Q: What surface of the target, the regulatory protein RecX from a Peptococcaceae bacterium, does this minibinder cover?

A: A mostly helical patch near the start of the chain, where leucines and aromatic side chains lie among charged and polar ones. All structures and binding effects here are predicted by computer, with no experimental measurement behind them.

Q: Here is the target: MIITKSNSGKTCLSVALNLLSRRPMTTCNIRKRLKAKGFAAEEIESAIDRLKEWNYLDDHSFAVTLIKSKSKKQSRKKVFYDLISAGIDQKLADSLLESYYPDERELESCLILAQKLLPLERQKWQRKVHKSTVPRGKESEIIIYQKLRAKLILKGYSLNTVQSALAQVFERENY

And here is the 81-residue starting binder: EEEEEEEEEEEEEEEEEVIEIIEGAIKILRRMKRNGQGPSNSEPQKAAVAQVEEKIKRAKFSPESRRRARALLRELKALLQ

A model of the two together, with the target as the first chain:
């Protein structure tokens, strides 16, 4: 084993362990951080191999955790982007999202967001009504629906998911 | 003379590496427990502990360093329970 010490005098493995002690990281993240600290590629890969052997570095586990955490508040499309940005292989990201973020989970996520946004959009609209000659009543609800639909689509939810979520939110209000 | 100096330097690096590995593992496991990430398979970590334990037996540690390494190892084992 070749041991090269960083500017701080610590070994590559020691620095990697310290980085992982602070937060979960992917292989790609660790490699980038160790390279930025000046360690040689050979020593970096050796440290990574040991961390994987000890199950302290596991991209599969990282991805599953990220999907479960993020799927509550973000669309499947946004979670996919986060996985790719973290250095998760596209094939793995697609496979794990199929397993851990099915359409019904995305609908739940979208519904939660729609329920949160609806009163805020209504509040904004009420302020406009007081200040100008904008529509009221049913016409206001159509406009609010369209604004909410646009926001949810911008967040990355599929059209079918957005339509289903909004139908539930506005139907619930009517009953 | 020079050979003895190189052997002594190699022994000190082995002591430092073992202690750093145990300390790092303890910190990682504490983070995982703080974040509720405890359901993972612990068999790879237990296997790693066994390897470190064998290293401590074979390494020519100073008595103080050996005591410290064993104390840290006990803490690590408790975290895996």
């Amino acid at each position: 084993m070749i041991i090269t010490k960083s500017n701080s005098g610590k070994t590559c493995l020691s620095v990697a362990l310290n980085l992982l002690s602070r937060r979960p990281m992917t292989t790609c993240n660790i490699r980038k951080r160790l390279k930025a600290k000046g360690f040689a590629a050979e020593e970096i890969e050796s440290a990574i191999d040991r961390l994987k052997e000890w199950n302290y570095l596991d991209d599969h586990s990282f991805a599953v955790t990220l999907i479960k955490s993020k799927s509550k508040k973000q669309s499947r499309k946004k979670v996919f982007y986060d996985l790719i940005s973290a250095g998760i292989d596209q094939k793995l990201a697609d496979s794990l999202l199929e397993s851990y973020y099915p359409d019904e989970r995305e609908l739940e996520s979208c519904l939660i967001l729609a329920q949160k946004l609806l009163p805020l959009e209504r509040q904004k609209w009420q302020r406009k009504v007081h200040k100008s000659t904008v529509p009221r009543g049913k016409e206001s609800e159509i406009i609010i629906y369209q604004k909410l639909r646009a926001k949810l689509i911008l967040k990355g939810y599929s059209l079918n998911t957005v339509q289903s979520a909004l139908a539930q939110v506005f139907e619930r209000e009517n009953y | 003379e020079e050979e003895e100096e190189e052997e002594e330097e190699e022994e000190e690096e082995e002591e430092e590496e073992v202690i750093e590995i145990i300390e790092g593992a303890i910190k990682i496991l504490r983070r995982m427990k703080r974040n509720g990430q405890g359901p993972s398979n612990s068999e790879p970590q237990k296997a790693a502990v066994a390897q470190v334990e064998e290293k401590i037996k074979r390494a020519k540690f100073s008595p103080e360093s050996r005591r410290r390494a064993r104390a840290l190892l006990r803490e690590l084992k408790a975290l895996l329970q």

How do they meet?

A: The binder's first helix sets I21, A25 and I28 against a patch formed by target L13, L17, L20, W54 and Y56. Its second helix runs past target W54, N55 and Y56. Each design is compared with the current lead, initially this starting binder.

Q: What does K27R/R31V/A48D do?

A: It is predicted to be harmful, with no reliable bound structure. In the first helix, R31 had hydrogen-bonded to the backbone of target L20, which valine's side chain cannot do, while K27 only grazed target S21. A48D puts a charge where the second helix met target W54. Any of the three could be responsible.

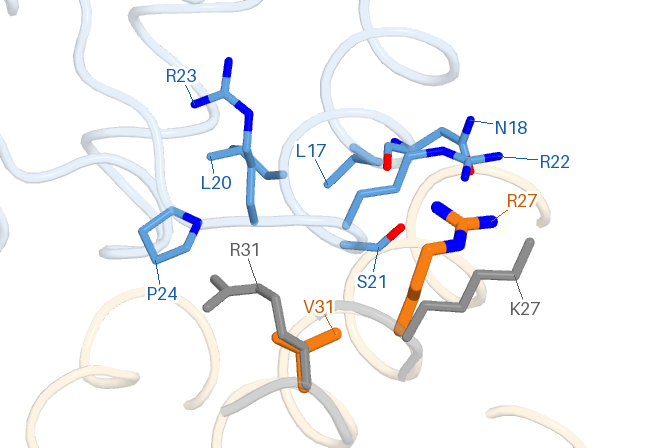
R31V and K27R are overlaid on the earlier pose near target L20, S21 and R23, with old side chains gray, new ones orange and target residues blue. Here and below, any dashes link polar atoms that lie close in one sampled model; a bond that most other predictions lack is treated as absent in the text.

Q: And E17K/Q37D/P44D?

A: This design is a poorer predicted binder and has no convincing placement. Binder E17 had no steady contact, and Q37, in a loop, only brushed target T65. P44 rested on target N55, so losing its ring may matter, but all three substitutions also alter charge.

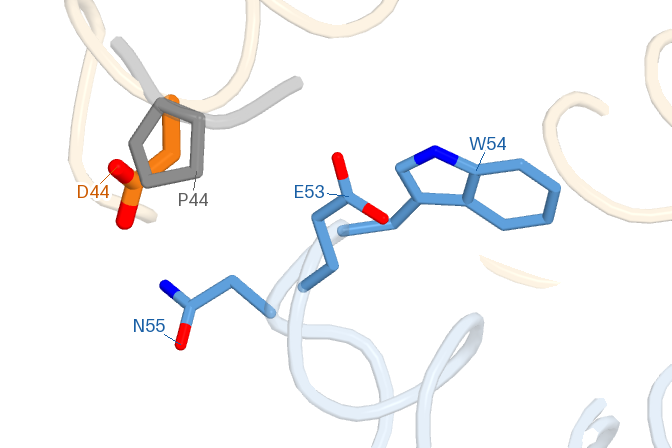
P44D is overlaid on the earlier pose beside target E53, W54 and N55.

Q: What about I21A alone?

A: It is inferior by the score, and the binder's position becomes uncertain. I21 lay against target L13 and W54. Alanine is probably too short to fill that hydrophobic space.

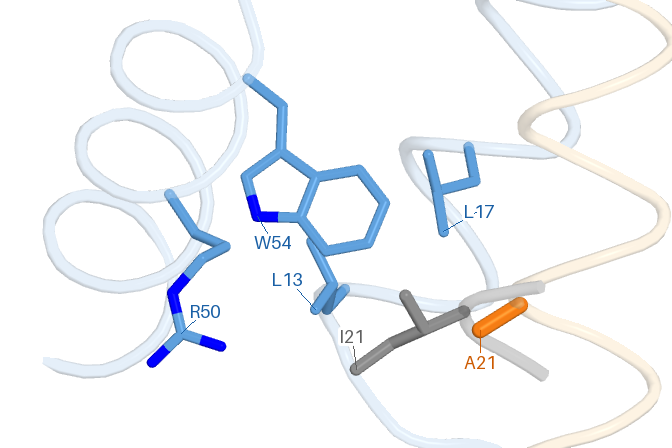
I21A is shown with target L13, L17 and W54.

Q: How does E20D/S42L/A47K fare?

A: It is predicted to be helpful and becomes the current lead. Binder E20 only skimmed target S14 and L17, whereas the shorter D20 forms a salt bridge with target K10 and a hydrogen bond to S14. Second-helix positions 42 and 47 make no steady contact before or after, though neighbouring P44 and Q45 now engage target W54. The salt bridge is a plausible cause, but the substitutions came together.

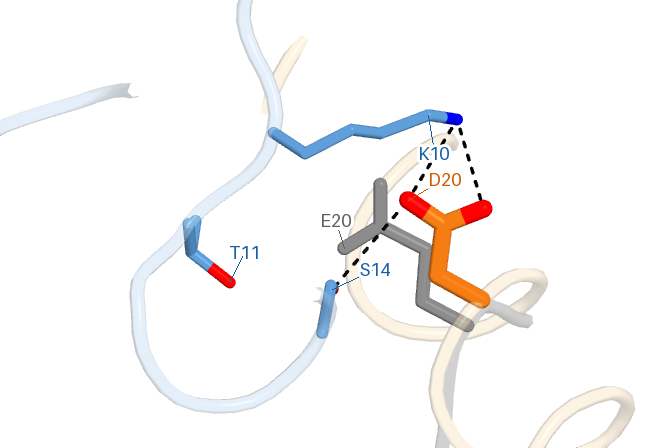
E20D is shown with target K10, T11 and S14.

Q: What happens with K27Y/L29F?

A: The design is a far poorer predicted binder, without a dependable pose. In the current lead's first helix, K27 rests on target S21 and L29 on target Y56. Either new aromatic ring may be too bulky for its place.

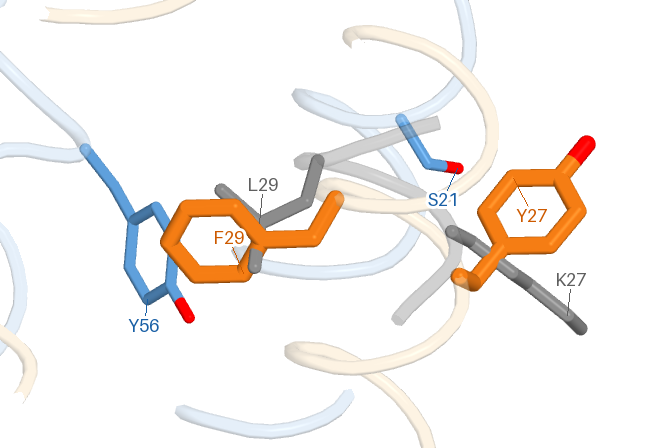
K27Y and L29F are shown with target S21 and Y56.

Q: And P44G?

A: It is superior by the score and is carried forward. Proline lay against target W54 and N55, while glycine only grazes E53 and W54. Binder Q45 loses its hydrogen bond to the target W54 backbone, but N41 now meets target N55, and K47 and Q51 reach target E53. Removing the rigid ring may let the second helix settle differently.

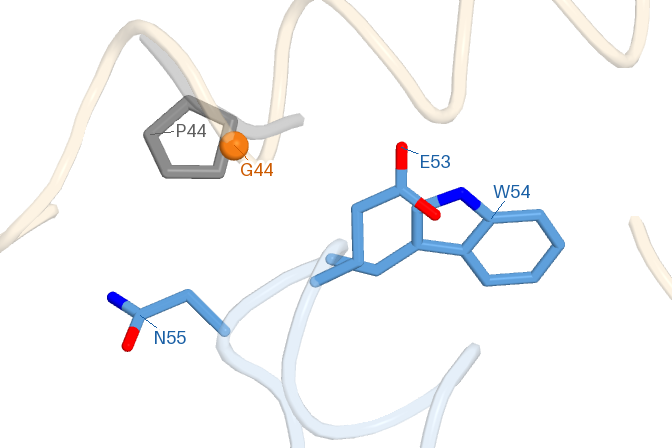
P44G is shown with target E53, W54 and N55.

Q: What comes of R31H/A48G?

A: It is predicted to be very harmful, and no credible complex emerges. Histidine lacks the reach of R31, which bonded to the target L20 backbone and lay along R23 and P24. Glycine removes the methyl group that touched target W54 and may loosen the second helix. The two effects cannot be separated.

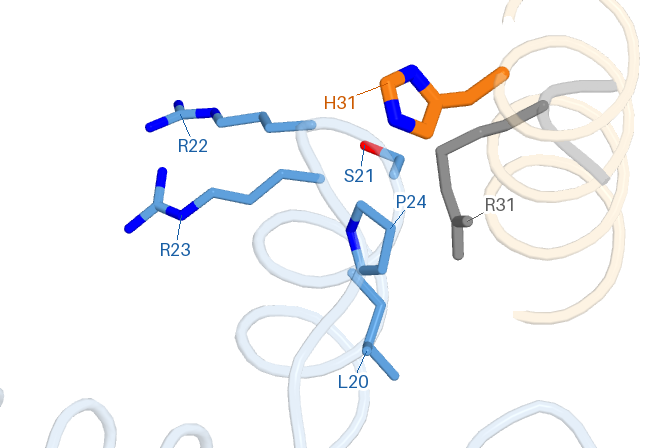
R31H is shown with target L20, R23 and P24.

Q: How about A25V?

A: It is predicted to be harmless, with about the same result, so the current lead stays. Alanine touched only target Y56, and valine adds L17 and W54. Binder D20 meanwhile loses its hydrogen bond to target S14. There appears to be room here for a larger hydrophobic group.

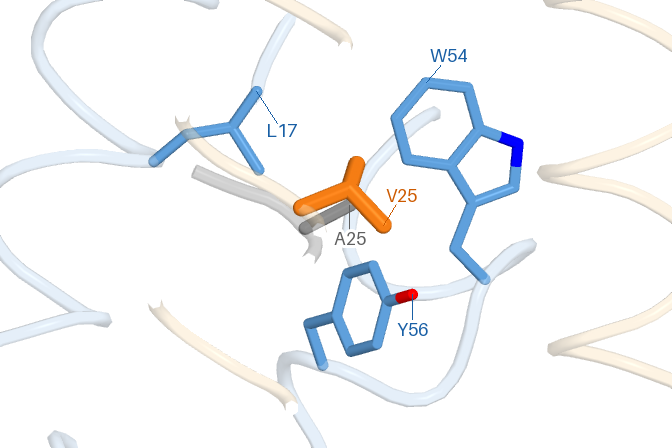
A25V is shown with target L17, W54 and Y56.

Q: What does I21K do?

A: It is far inferior by the score, leaving no trustworthy pose. In the current lead, I21 nestles among target L13, L17 and W54. Burying a charged amine there is probably costly.

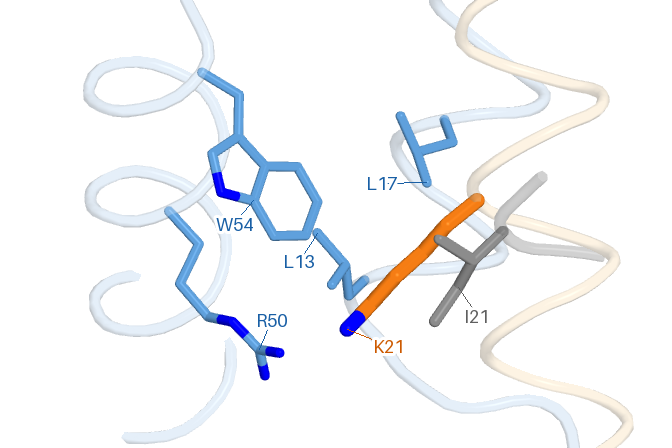
I21K is shown with target L13, L17 and W54.

Q: And Q45R?

A: That makes a poorer predicted binder. Glutamine in the second helix rested on target Y56, but arginine only brushes N55 and Y56. Binder D20, K47 and Q51 also lose packing against target K10, E53 and W54 respectively, suggesting that the longer, charged side chain unsettles the wider fit.

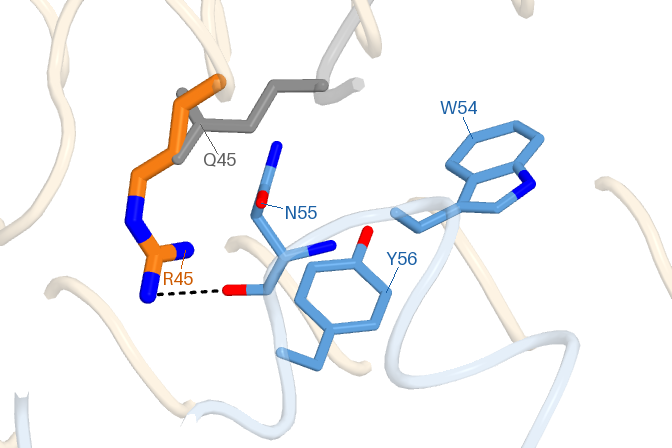
Q45R is shown with target W54, N55 and Y56.

Q: What about D20S/S40Y?

A: The pair is predicted to be harmful. Serine at 20 keeps the hydrogen bond to target S14 but gives up the salt bridge and packing with K10. In the loop, S40 grazed target N55, and tyrosine finds no steady partner. Binder R31 gains contact with target R22, while Q51 loses packing on W54. The lost charge pair is a suspect, though not isolated here.

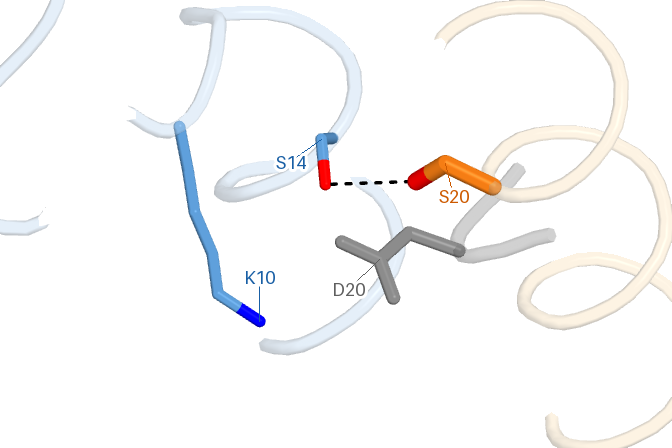
D20S is shown with target K10 and S14.

Q: How does I21L/K27A/L76A turn out?

A: It is much inferior by the score, with no well-defined placement. Leucine branches differently from isoleucine and may fit less well among target L13, L17 and W54. K27A trims a side chain that met target S21. L76, in the third helix, hardly reached target Y56 but may support the binder's fold. No single substitution can be blamed.

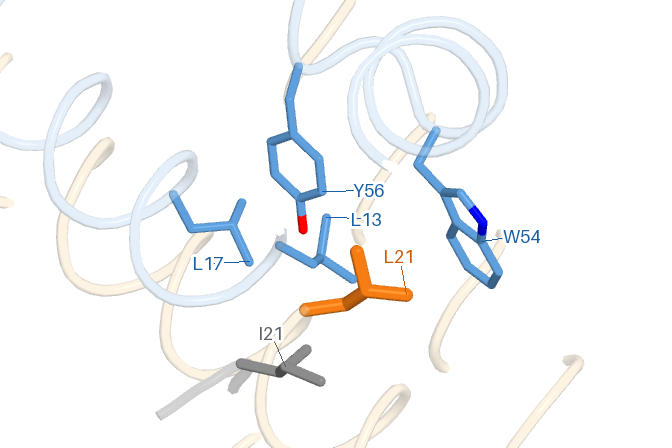
I21L is shown with target L13, L17 and W54.

Q: And S40K?

A: By the score it is neither superior nor inferior, and the current lead stands. Serine's faint contact with target N55 disappears, and lysine makes no lasting one. This loop position seems to contribute little.

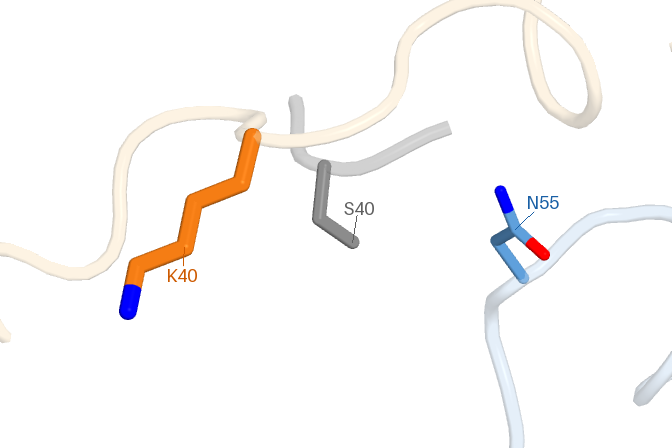
S40K is shown with target N55.

Q: What does D20S do by itself?

A: Alone, it also gives a poorer predicted binder. The hydrogen bond to target S14 survives, but the salt bridge and packing with K10 go. This suggests that position 20 earns its place by pairing a negative charge with that lysine.

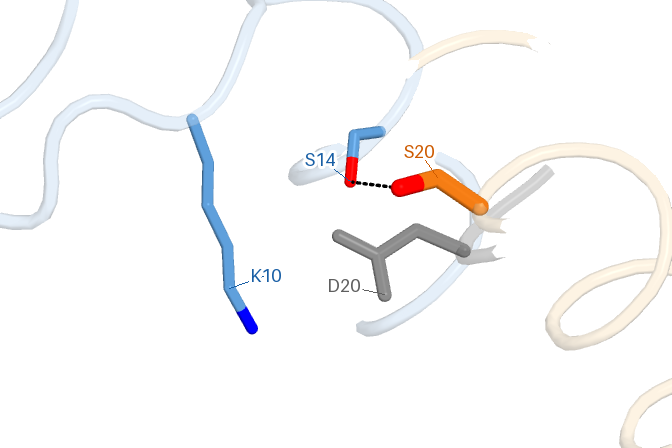
D20S is shown with target K10 and S14.

Q: What about E17M/R31L/Q51S?

A: It is predicted to be severely harmful, and the binder has no reliable position. E17 had touched target T11, R31 had bonded to the target L20 backbone, and Q51, in the second helix, to target E53 and W54. Methionine and leucine are nonpolar and serine is short, so several contacts may fail at once.

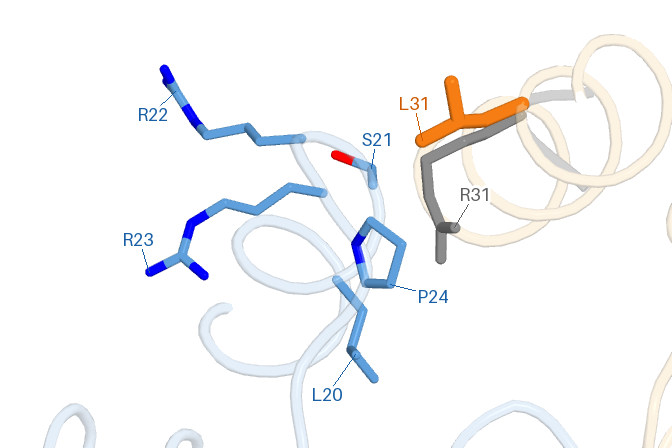
R31L is overlaid on the earlier pose near target L20, R23 and P24.

Q: How does E17D/A25I fare?

A: It is a better predicted binder and takes over as the current lead. D17 keeps glutamate's contact with target T11 and adds a hydrogen bond to it. I25 extends alanine's contact with target Y56 to L17 and W54, while binder D20 loses its bond to target S14. Valine reached the same residues without a gain, so the benefit could come from isoleucine's extra bulk, from D17, or from both.

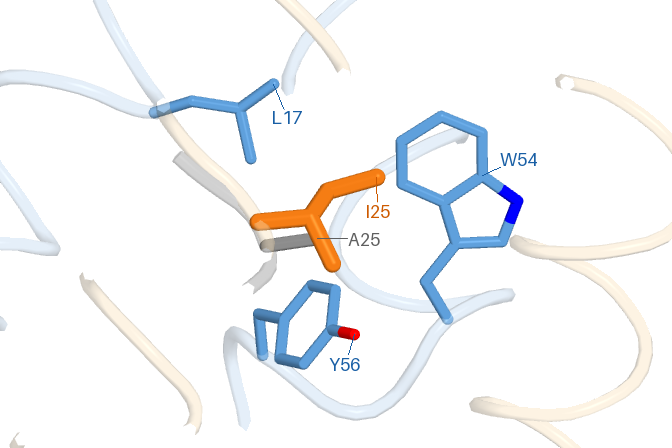
A25I is shown with target L17, W54 and Y56.

Q: And Q51D?

A: Q51D is predicted to be helpful and is kept. Aspartate retains the hydrogen bond and packing with target W54, but trades the bond to E53 for a nearby like charge. Binder K47 gains contact with target W54, Q45 leaves target Y56, and K55 comes close to the similarly charged target R50. These mixed changes do not clearly explain the gain.

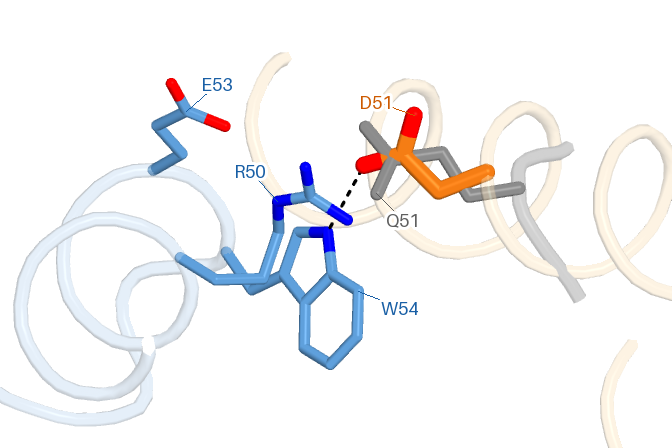
Q51D is shown with target R50, E53 and W54.

Q: Which design is best overall?

A: The one carrying E17D/E20D/A25I/S42L/P44G/A47K/Q51D. It is a far better predicted binder than the start, and its interface is modelled with confidence.

Its sequence is: EEEEEEEEEEEEEEEEDVIDIIEGIIKILRRMKRNGQGPSNLEGQKKAVADVEEKIKRAKFSPESRRRARALLRELKALLQ

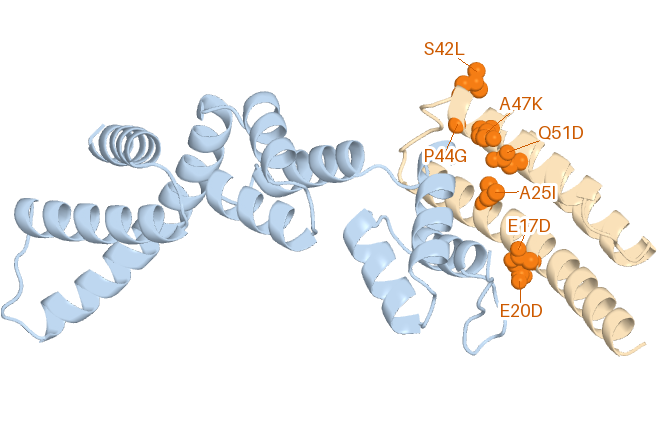
The final complex shows the target in pale blue and the binder in pale orange, with side chains that differ from the start as orange spheres.

Q: What does this target want from a binder?

A: The predictions favor a hydrophobic face of binder I21, I25, I28 and L29 over target L13, L17, L20, W54 and Y56. Isoleucine suits position 21, where both alanine and lysine do worse, and position 25 accepts a branched side chain.

Around that core, they favor an aspartate at 20 for target K10, and the best design has another at 17 for target T11. R31 is worth keeping for the target L20 backbone, as are K27 and A48, although these were only replaced in combination. Along the second helix, they favor glycine at 44, glutamine at 45 and aspartate at 51, with K47 and A48 against target W54.

The predictions argue against shrinking or charging position 21, removing the charge at 20, putting arginine at 45, or placing aromatic rings at both 27 and 29.